The surface that this binder covers on the rhodanese domain-containing protein from Eubacteriales is mostly helical, with a few loop residues at its edges. It combines a greasy groove, lined with aliphatic and aromatic side chains, with a rim rich in lysine and arginine. The binder is a 77-residue minibinder. The structures are computed, and every verdict on binding is a prediction drawn from a modelled interface, not a measurement.

Target sequence: MKLLLKKYLIKYEDIKDEITVDVRTKEQYSENNVFKYNIPIMTKEEHDFLHRHLFWAEVIVIYGMIKNIKEITKDLIRVSHNKTKALIIGCSKGRLRSPTMWAYAKLIGINAKVLENGILGIKKY

Starting binder sequence, the first template: MSNLSEDEKKFAALAKIFLEESGEDPAAIEIVDEKAEGISDDEKEEVKKNFPEIVEDAFEMLRENLEEAEEEEDEDV

Here is the predicted structure of the unmutated complex.
């Protein structure tokens, strides 16, 4: 991994008082809700479709972002306290969904980082 | 007609730049255009001008992650 990209990543053990946002499906969040908020990019059905079409994975993530952009924007502003609090954005492995949401958060002026290795990478003990 | 805000249009522009530069299937780009009301070349250039760090760094991060996901046959991205 490039050293330039590391400045946007954070390990779970280094999170202090930033607000944690899980961008996985509602179903994934209900099974593992370590993070404080859930702002899903896509439904379970859309995520299952993504698994069948991995060559198009980022297109499907982008589609989910744009389809739900009004709700996503409202939720991002709400959980960041009107863009005043930094966010840690996580998905399963930190590969597509959380970097995409991170890019949008930064684009609208919210301080954000991506959870390195995703929520599934969190060492419980 | 879509009622995207200025901020939301910035995301649509960023996404379109990424898909065009990645050489994605034109059908995929058309789907984004349908939802985003045909983001103009001027809107894309404004995002590149005002947010050059985001454009460059986000695209590099996403391209690297896509390559790793393909190599590992990762199913949960």
């Amino acid at each position: 991994m490039k050293l330039l990209l590391k400045k946007y990543l954070i390990k779970y053990e280094d999170i202090k008082d930033e607000i944690t946002v899980d961008v996985r499906t509602k179903e994934q969040y209900s099974e593992n809700n370590v993070f404080k908020y859930n702002i899903p990019i896509m439904t379970k059905e859309e995520h299952d479709f993504l698994h069948r079409h991995l060559f198009w994975a980022e297109v499907i993530v982008i589609y989910g972002m744009i389809k739900n952009i009004k709700e996503i924007t409202k939720d991002l502003i709400r959980v960041s306290h009107n863009k005043t609090k930094a966010l840690i954005i996580g998905c399963s492995k930190g590969r597509l969904r959380s970097p995409t949401m991170w890019a949008y958060a930064k684009l609208i002026g919210i301080n954000a980082k991506v959870l390195e290795n995703g929520i599934l990478g969190i060492k419980k003990y | 007609m879509s009622n995207l805000s200025e901020d939301e249009k910035k995301f649509a522009a960023l996404a379109k730049i990424f898909l065009e530069e990645s050489g994605e299937d034109p059908a995929a780009i058309e789907i984004v255009d349908e939802k985003a009301e045909g983001i103009s070349d001027d809107e894309k250039e404004e995002v590149k001008k005002n947010f050059p760090e985001i454009v460059e760094d986000a695209f590099e991060m996403l391209r690297e992650n896509l390559e790793e996901a393909e190599e590992e046959e990762d199913e949960d991205v």

In the starting model, helix 1 of the binder placed F11 against target residues M65, I66, I69, T100 and Y104, while E8 paired with target K70. Helix 2 lay along target V59, Y63 and I66. Helix 4 covered target L5, Y8, L96 and P99, and the acidic C-terminal tail faced target K93, R95 and R97. Each round below compared one variant with the template, meaning the best design so far.

The first round concerned K10R in helix 1, and on this binder the mutation was predicted to bind the target more tightly. Both the old lysine and the new arginine lay against target L107, and the positive charge was kept. Arginine's larger side chain may cover that leucine better, though this is only an inference. Nearby, L19 of the binder gained contact with target V59. K10R was carried forward into the template.

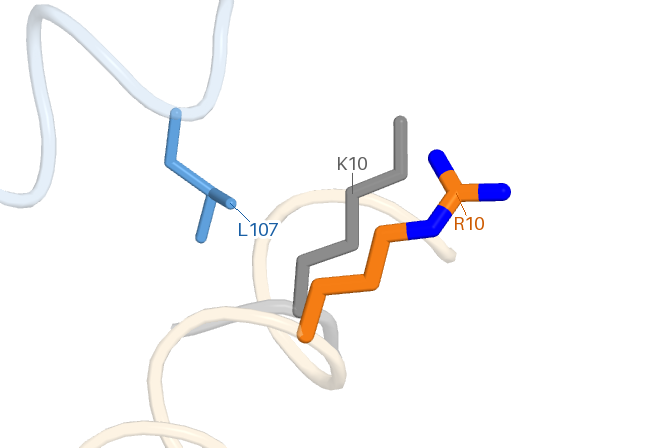
K10R, with the old side chain in gray, the new one in orange and target residue L107 in blue. In every panel, a dashed line is a polar contact in that particular model; the text follows the consensus of the predictions, so the two can differ.

A12V + A28Y + E60I, compared with the template, was predicted to reduce affinity for the target. V12 in helix 1 gained contact with target I66, and Y28 in helix 2 added F55 to the W56 and V59 already touched by alanine. In helix 4, I60 kept target L5 but lost M1. Binder residues L19 and E24 both lost V59, which may reflect crowding by the bulkier side chains. The three mutations were not separated, and the template stayed as it was.

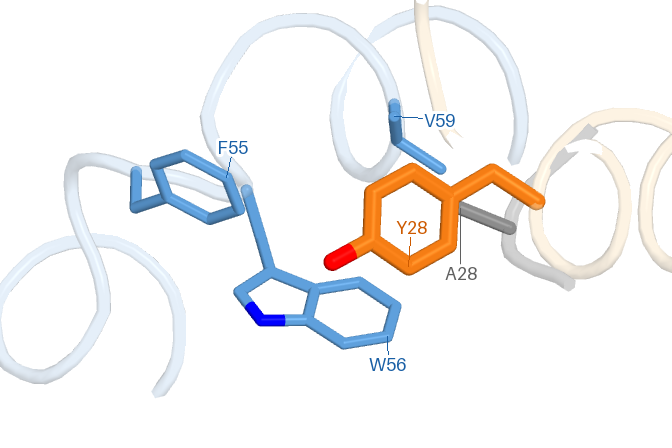
A28Y in helix 2, beside target residues F55, W56 and V59.

K35Q, in helix 2, was examined next, and the predicted call was that it does nothing to binding. The lysine had lain against target Y63, I66 and K67. The glutamine kept all three and added a hydrogen bond to Y63. Removing a positive charge beside target K67 may have helped a little, but contacts were lost elsewhere, including those of E75 and D76 with target H51 and H47. The template was unchanged.

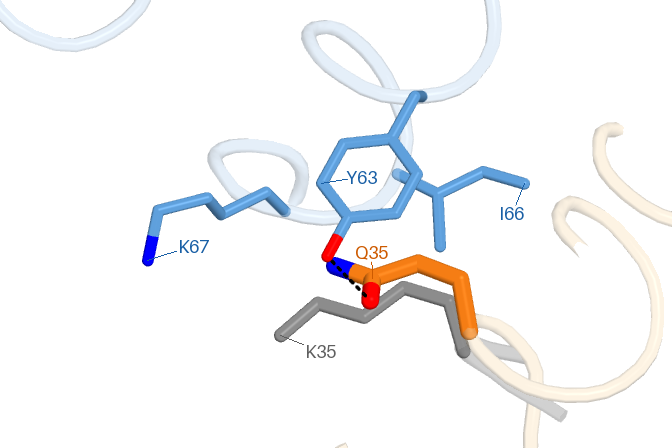
K35Q in helix 2, beside target residues Y63, I66 and K67.

Binding to the target was then examined for F11R + I54V + E60M, and the predicted result was a large loss relative to the template. F11 had filled the groove formed by target M65, I66, T100 and Y104, I54 had rested on K106 and L107, and E60 had touched M1 and L5. The model of the variant was too uncertain for its new contacts to be read. A charged arginine is probably a poor substitute for phenylalanine in such a greasy pocket, but the share of each mutation is unknown. The template stayed.

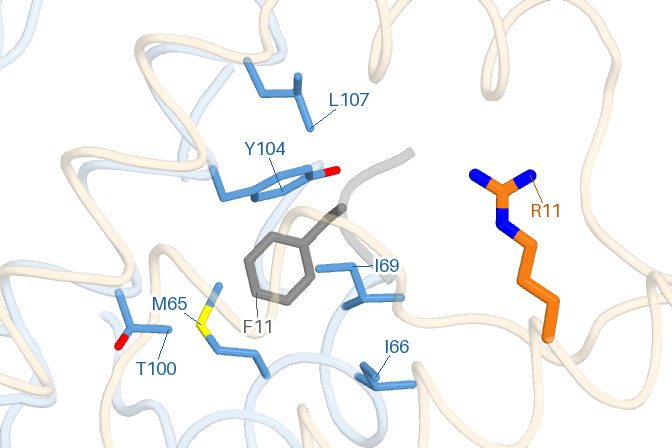
F11R laid onto the earlier pose, near target residues M65, I66, Y104 and L107.

As for E8D + R10S + V32L, this variant was predicted to bind the target far more loosely. In the template, E8 formed a salt bridge with target K70 and a hydrogen bond to T73, R10 covered L107, and V32 touched I62. No dependable arrangement emerged for the variant. Aspartate keeps the charge of E8 but is shorter, and serine is much smaller than arginine, so either could have cost contact. The round does not say which mattered, and the template was kept.

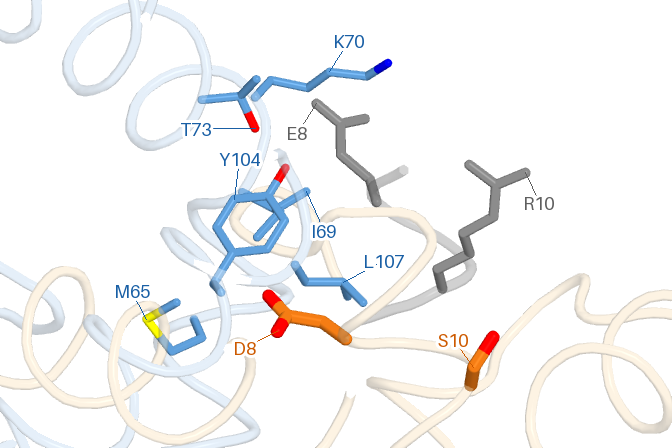
E8D and R10S laid onto the earlier pose, near target residues K70, T73 and L107.

F51H, in a loop of the binder, was predicted to preserve affinity for the target when compared with the template. Phenylalanine had touched target L107, and histidine did the same. Both side chains are flat aromatic rings, which may be why the exchange made little difference. The template was not replaced.

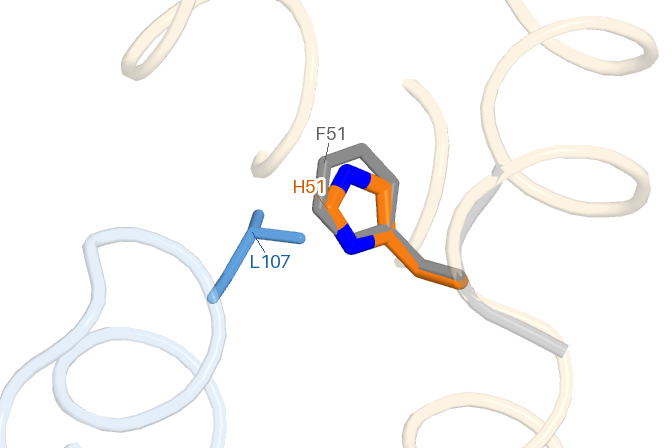
F51H in the binder loop, beside target residue L107.

For A15I in helix 1, the predicted call was that it strongly reduces binding. The alanine had touched target I62, and so did the isoleucine, so the direct contact survived. Its neighbors fared less well: F11 lost target T100, F18 lost E58 and L19 lost V59. The likeliest reading is that the helix sits close to the target here and a larger side chain pushes it out of place. The template stayed with alanine.

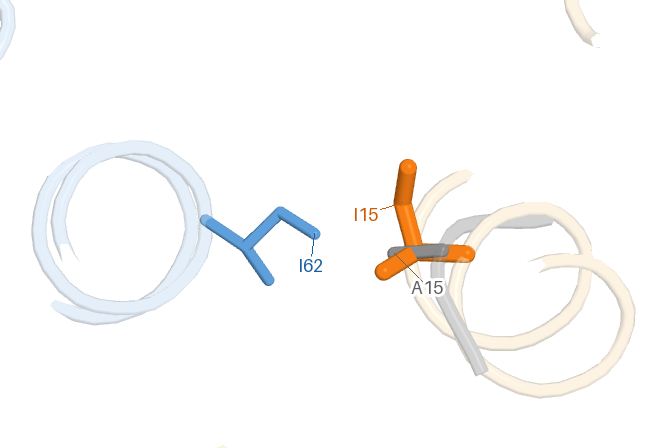
A15I in helix 1, beside target residue I62.

V32T + N65Q + D76Q was examined for binding to the target, and the predicted result was a large loss relative to the template. V32 had touched target I62 from helix 2. N65, in helix 4, had made a hydrogen bond to the backbone of R95. D76, in the tail, had formed a salt bridge with R97 and hydrogen bonds to Q28, H47 and S92. The new contacts could not be modelled reliably. Glutamine carries no charge, so it cannot replace the salt bridge of D76, but the blame cannot be divided among the three. The template was retained.

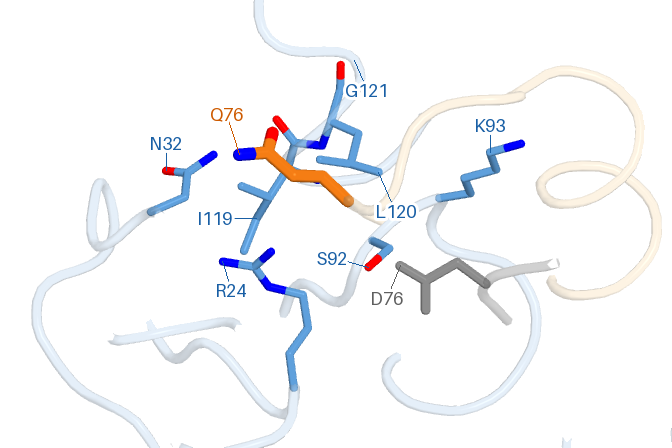
D76Q laid onto the earlier pose, near target residues S92 and K93.

With F11W + D57R + D74Q, the binder was predicted to hold the target far more loosely. F11 again gave up its place against target M65, I66, T100 and Y104, this time to a larger aromatic. D57 had made a hydrogen bond to Y8, and D74 a salt bridge with K93. The variant's own contacts remained unclear. The glutamine at 74 gives up a charge that had faced a lysine, which is one plausible cost among several. The template did not change.

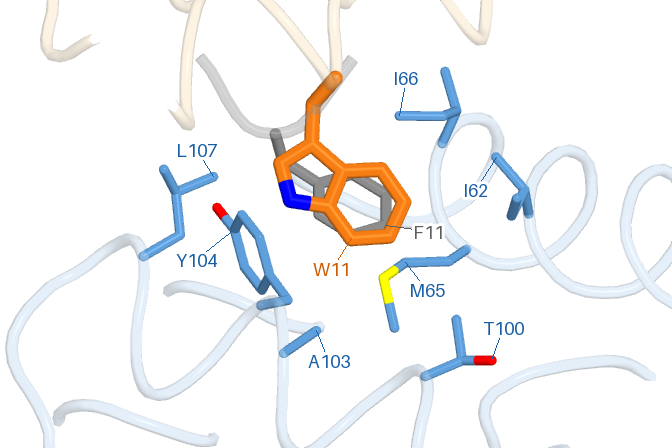
F11W in helix 1, near target residues M65, I66, T100 and Y104.

A28L + L62N + N65L, compared with the template, was predicted to reduce affinity for the target by a large margin. L28 kept the alanine's contacts with target W56 and V59. N62 lost L96 and P99 and gained a hydrogen bond to E58. L65 lost the hydrogen bond to the backbone of R95 but gained L96. Placing a polar asparagine where leucine had met nonpolar residues may have been costly, although the mutations were tested only together. The template stood.

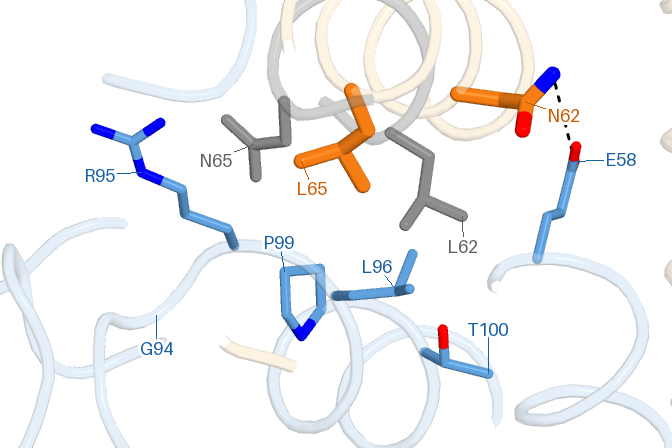
L62N and N65L in helix 4, near target residues E58, R95, L96 and P99.

E8S was examined alone, and the predicted call was that it strongly reduces binding. The glutamate had touched target I69 and K70, with a salt bridge to K70 and a hydrogen bond to T73. The serine variant gave no trustworthy placement. Serine is short and uncharged, so loss of the pairing with K70 is a reasonable explanation. The template kept its glutamate.

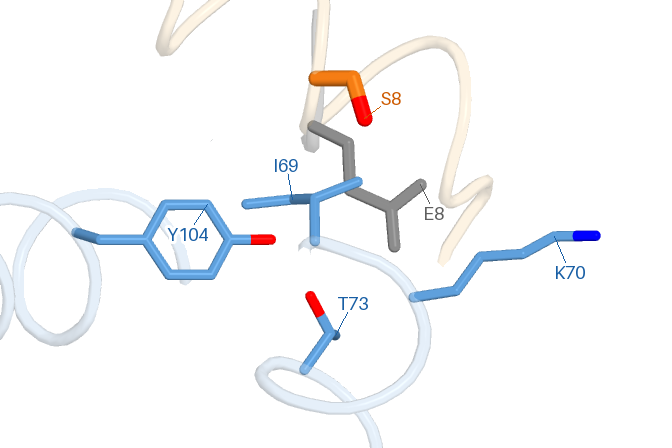
E8S in helix 1, near target residues I69, K70 and T73.

Binding to the target was next examined for A15G + K35Q + A69M, and the predicted result was a gain over the template. G15 made less contact with target I62 than alanine had. Q35 again held Y63, I66 and K67 and added its hydrogen bond to Y63. M69, in helix 4, reached R95 and L96, where alanine had made little contact. K35Q had been neutral alone on the earlier template, so the gain may owe more to G15, M69 or the combination, and methionine's larger nonpolar surface is one possible source. All three mutations entered the template.

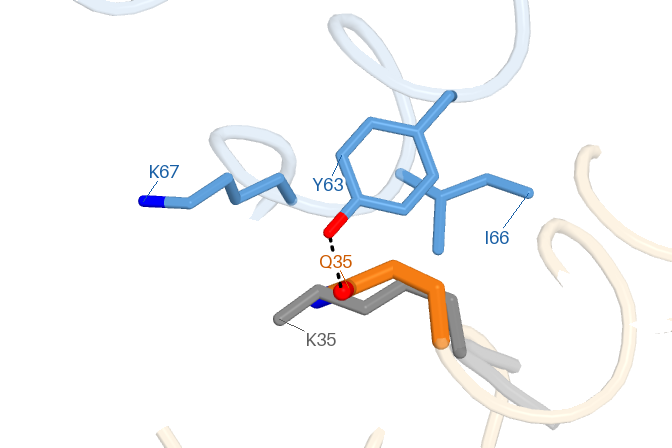
K35Q in the triple variant, beside target residues Y63, I66 and K67.

On the new template, I31M in helix 2 was predicted to bind the target just as well as before. Isoleucine had rested on target Y63, whereas methionine touched Y63 and W56 only lightly. Both side chains are nonpolar and of similar size, which fits the small effect. I31 was left in the template.

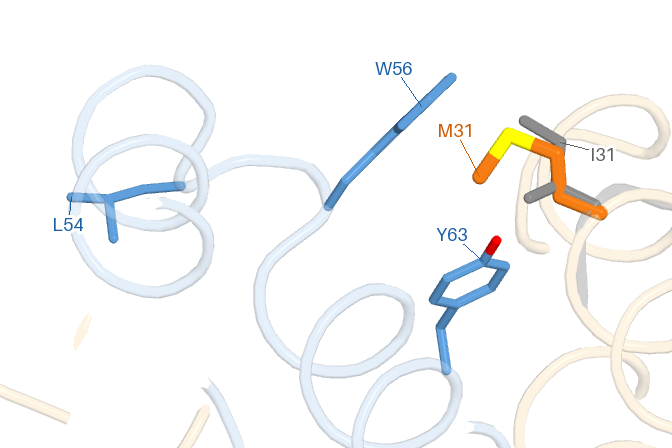
I31M in helix 2, near target residues L54, W56 and Y63.

N3Y + A12E + I54M, compared with the template, was predicted to reduce affinity for the target severely. N3 had made a hydrogen bond to target K70 through its own backbone, A12 had touched I66, and I54 had covered K106 and L107. The new contacts could not be assigned with confidence. A charged glutamate facing I66 is a likely problem, but it was not tested alone. The template stayed.

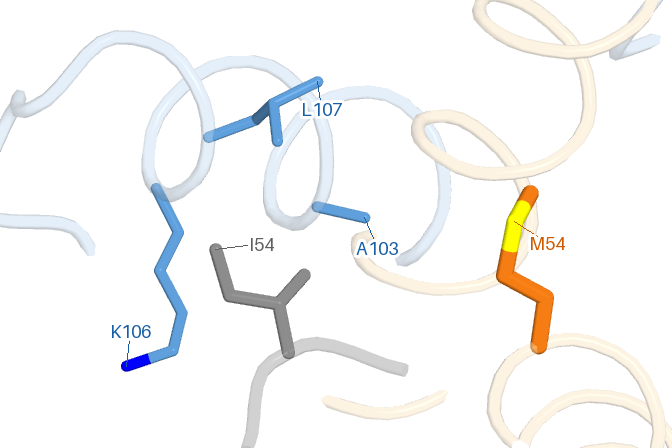
I54M laid onto the earlier pose, near target residues A103, K106 and L107.

For L14F + F51H + E70K, the predicted call was that the set does nothing to binding. F14, in helix 1, touched target A103 and L107, where leucine had made little contact. H51 kept L107, as before. K70 of the binder, at a helix 4 position that had touched nothing, formed a salt bridge with target E58 and a hydrogen bond to the backbone of F55. The contacts do not explain why these additions brought no predicted gain. The template was unchanged.

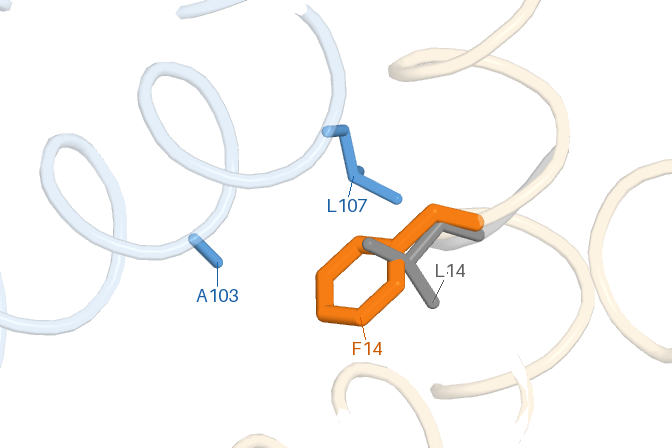
L14F in helix 1, beside target residues A103 and L107.

L14F + D33S + L66V was examined for binding to the target, and the predicted result was a large loss relative to the template. F14 made the same contacts with target A103 and L107 as in the previous round. Position 33, in helix 2, touched nothing before or after. V66, in helix 4, gave up L96 for E58. Because L14F had been tolerated in other company, the smaller valine is a plausible cause, though D33S was not ruled out. The template remained the best design.

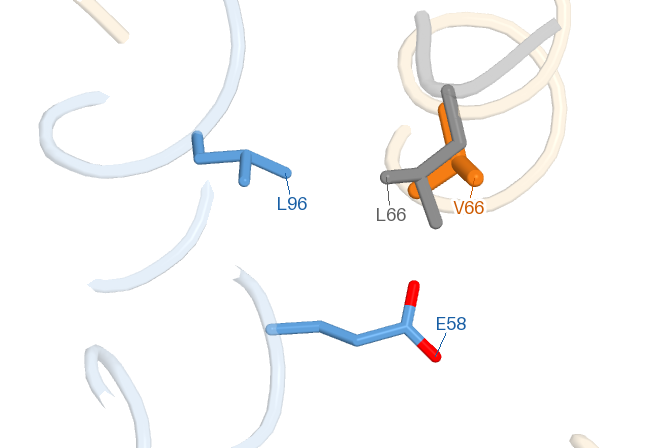
L66V in helix 4, near target residues E58 and L96.

The best design therefore carries K10R, A15G, K35Q and A69M, and it was predicted to bind far better than the starting binder.

Final binder sequence: MSNLSEDEKRFAALGKIFLEESGEDPAAIEIVDEQAEGISDDEKEEVKKNFPEIVEDAFEMLRENLEEMEEEEDEDV

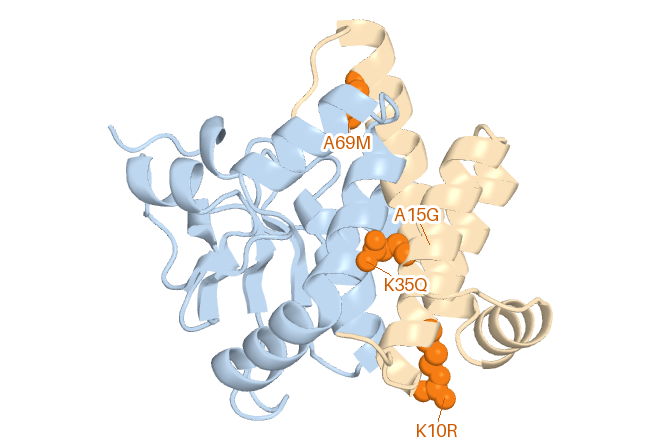
The whole final complex, with the target in pale blue, the binder in pale orange and the changed side chains as orange spheres.

Taken together, the predictions favor a binder that fills the target's greasy groove and answers its basic rim with acid. At position 8 they favor glutamate, which pairs with target K70; serine alone was costly, and aspartate appeared only in a group that lost heavily. Position 10 suits a long, positively charged side chain over target L107, with arginine ahead of lysine. Position 11 seems to want phenylalanine among M65, I66, I69, T100 and Y104, although arginine and tryptophan were each tried only alongside other changes. Position 15 should stay small: isoleucine was strongly unfavorable, and glycine sat in a winning group. On helix 4, nonpolar side chains at 62, 66 and 69 suit the area around L96, with the evidence at each coming from combined mutations. Acidic residues at 72, 74 and 76 face R95, K93 and R97, and neutralizing 74 or 76 occurred only in variants with large predicted losses. Positions 31, 35 and 51 are more forgiving, accepting isoleucine or methionine, lysine or glutamine, and phenylalanine or histidine. What the predictions advise against most clearly is bulk at position 15 and loss of the acid at position 8; more tentatively, they also caution against placing charge or polarity in the groove.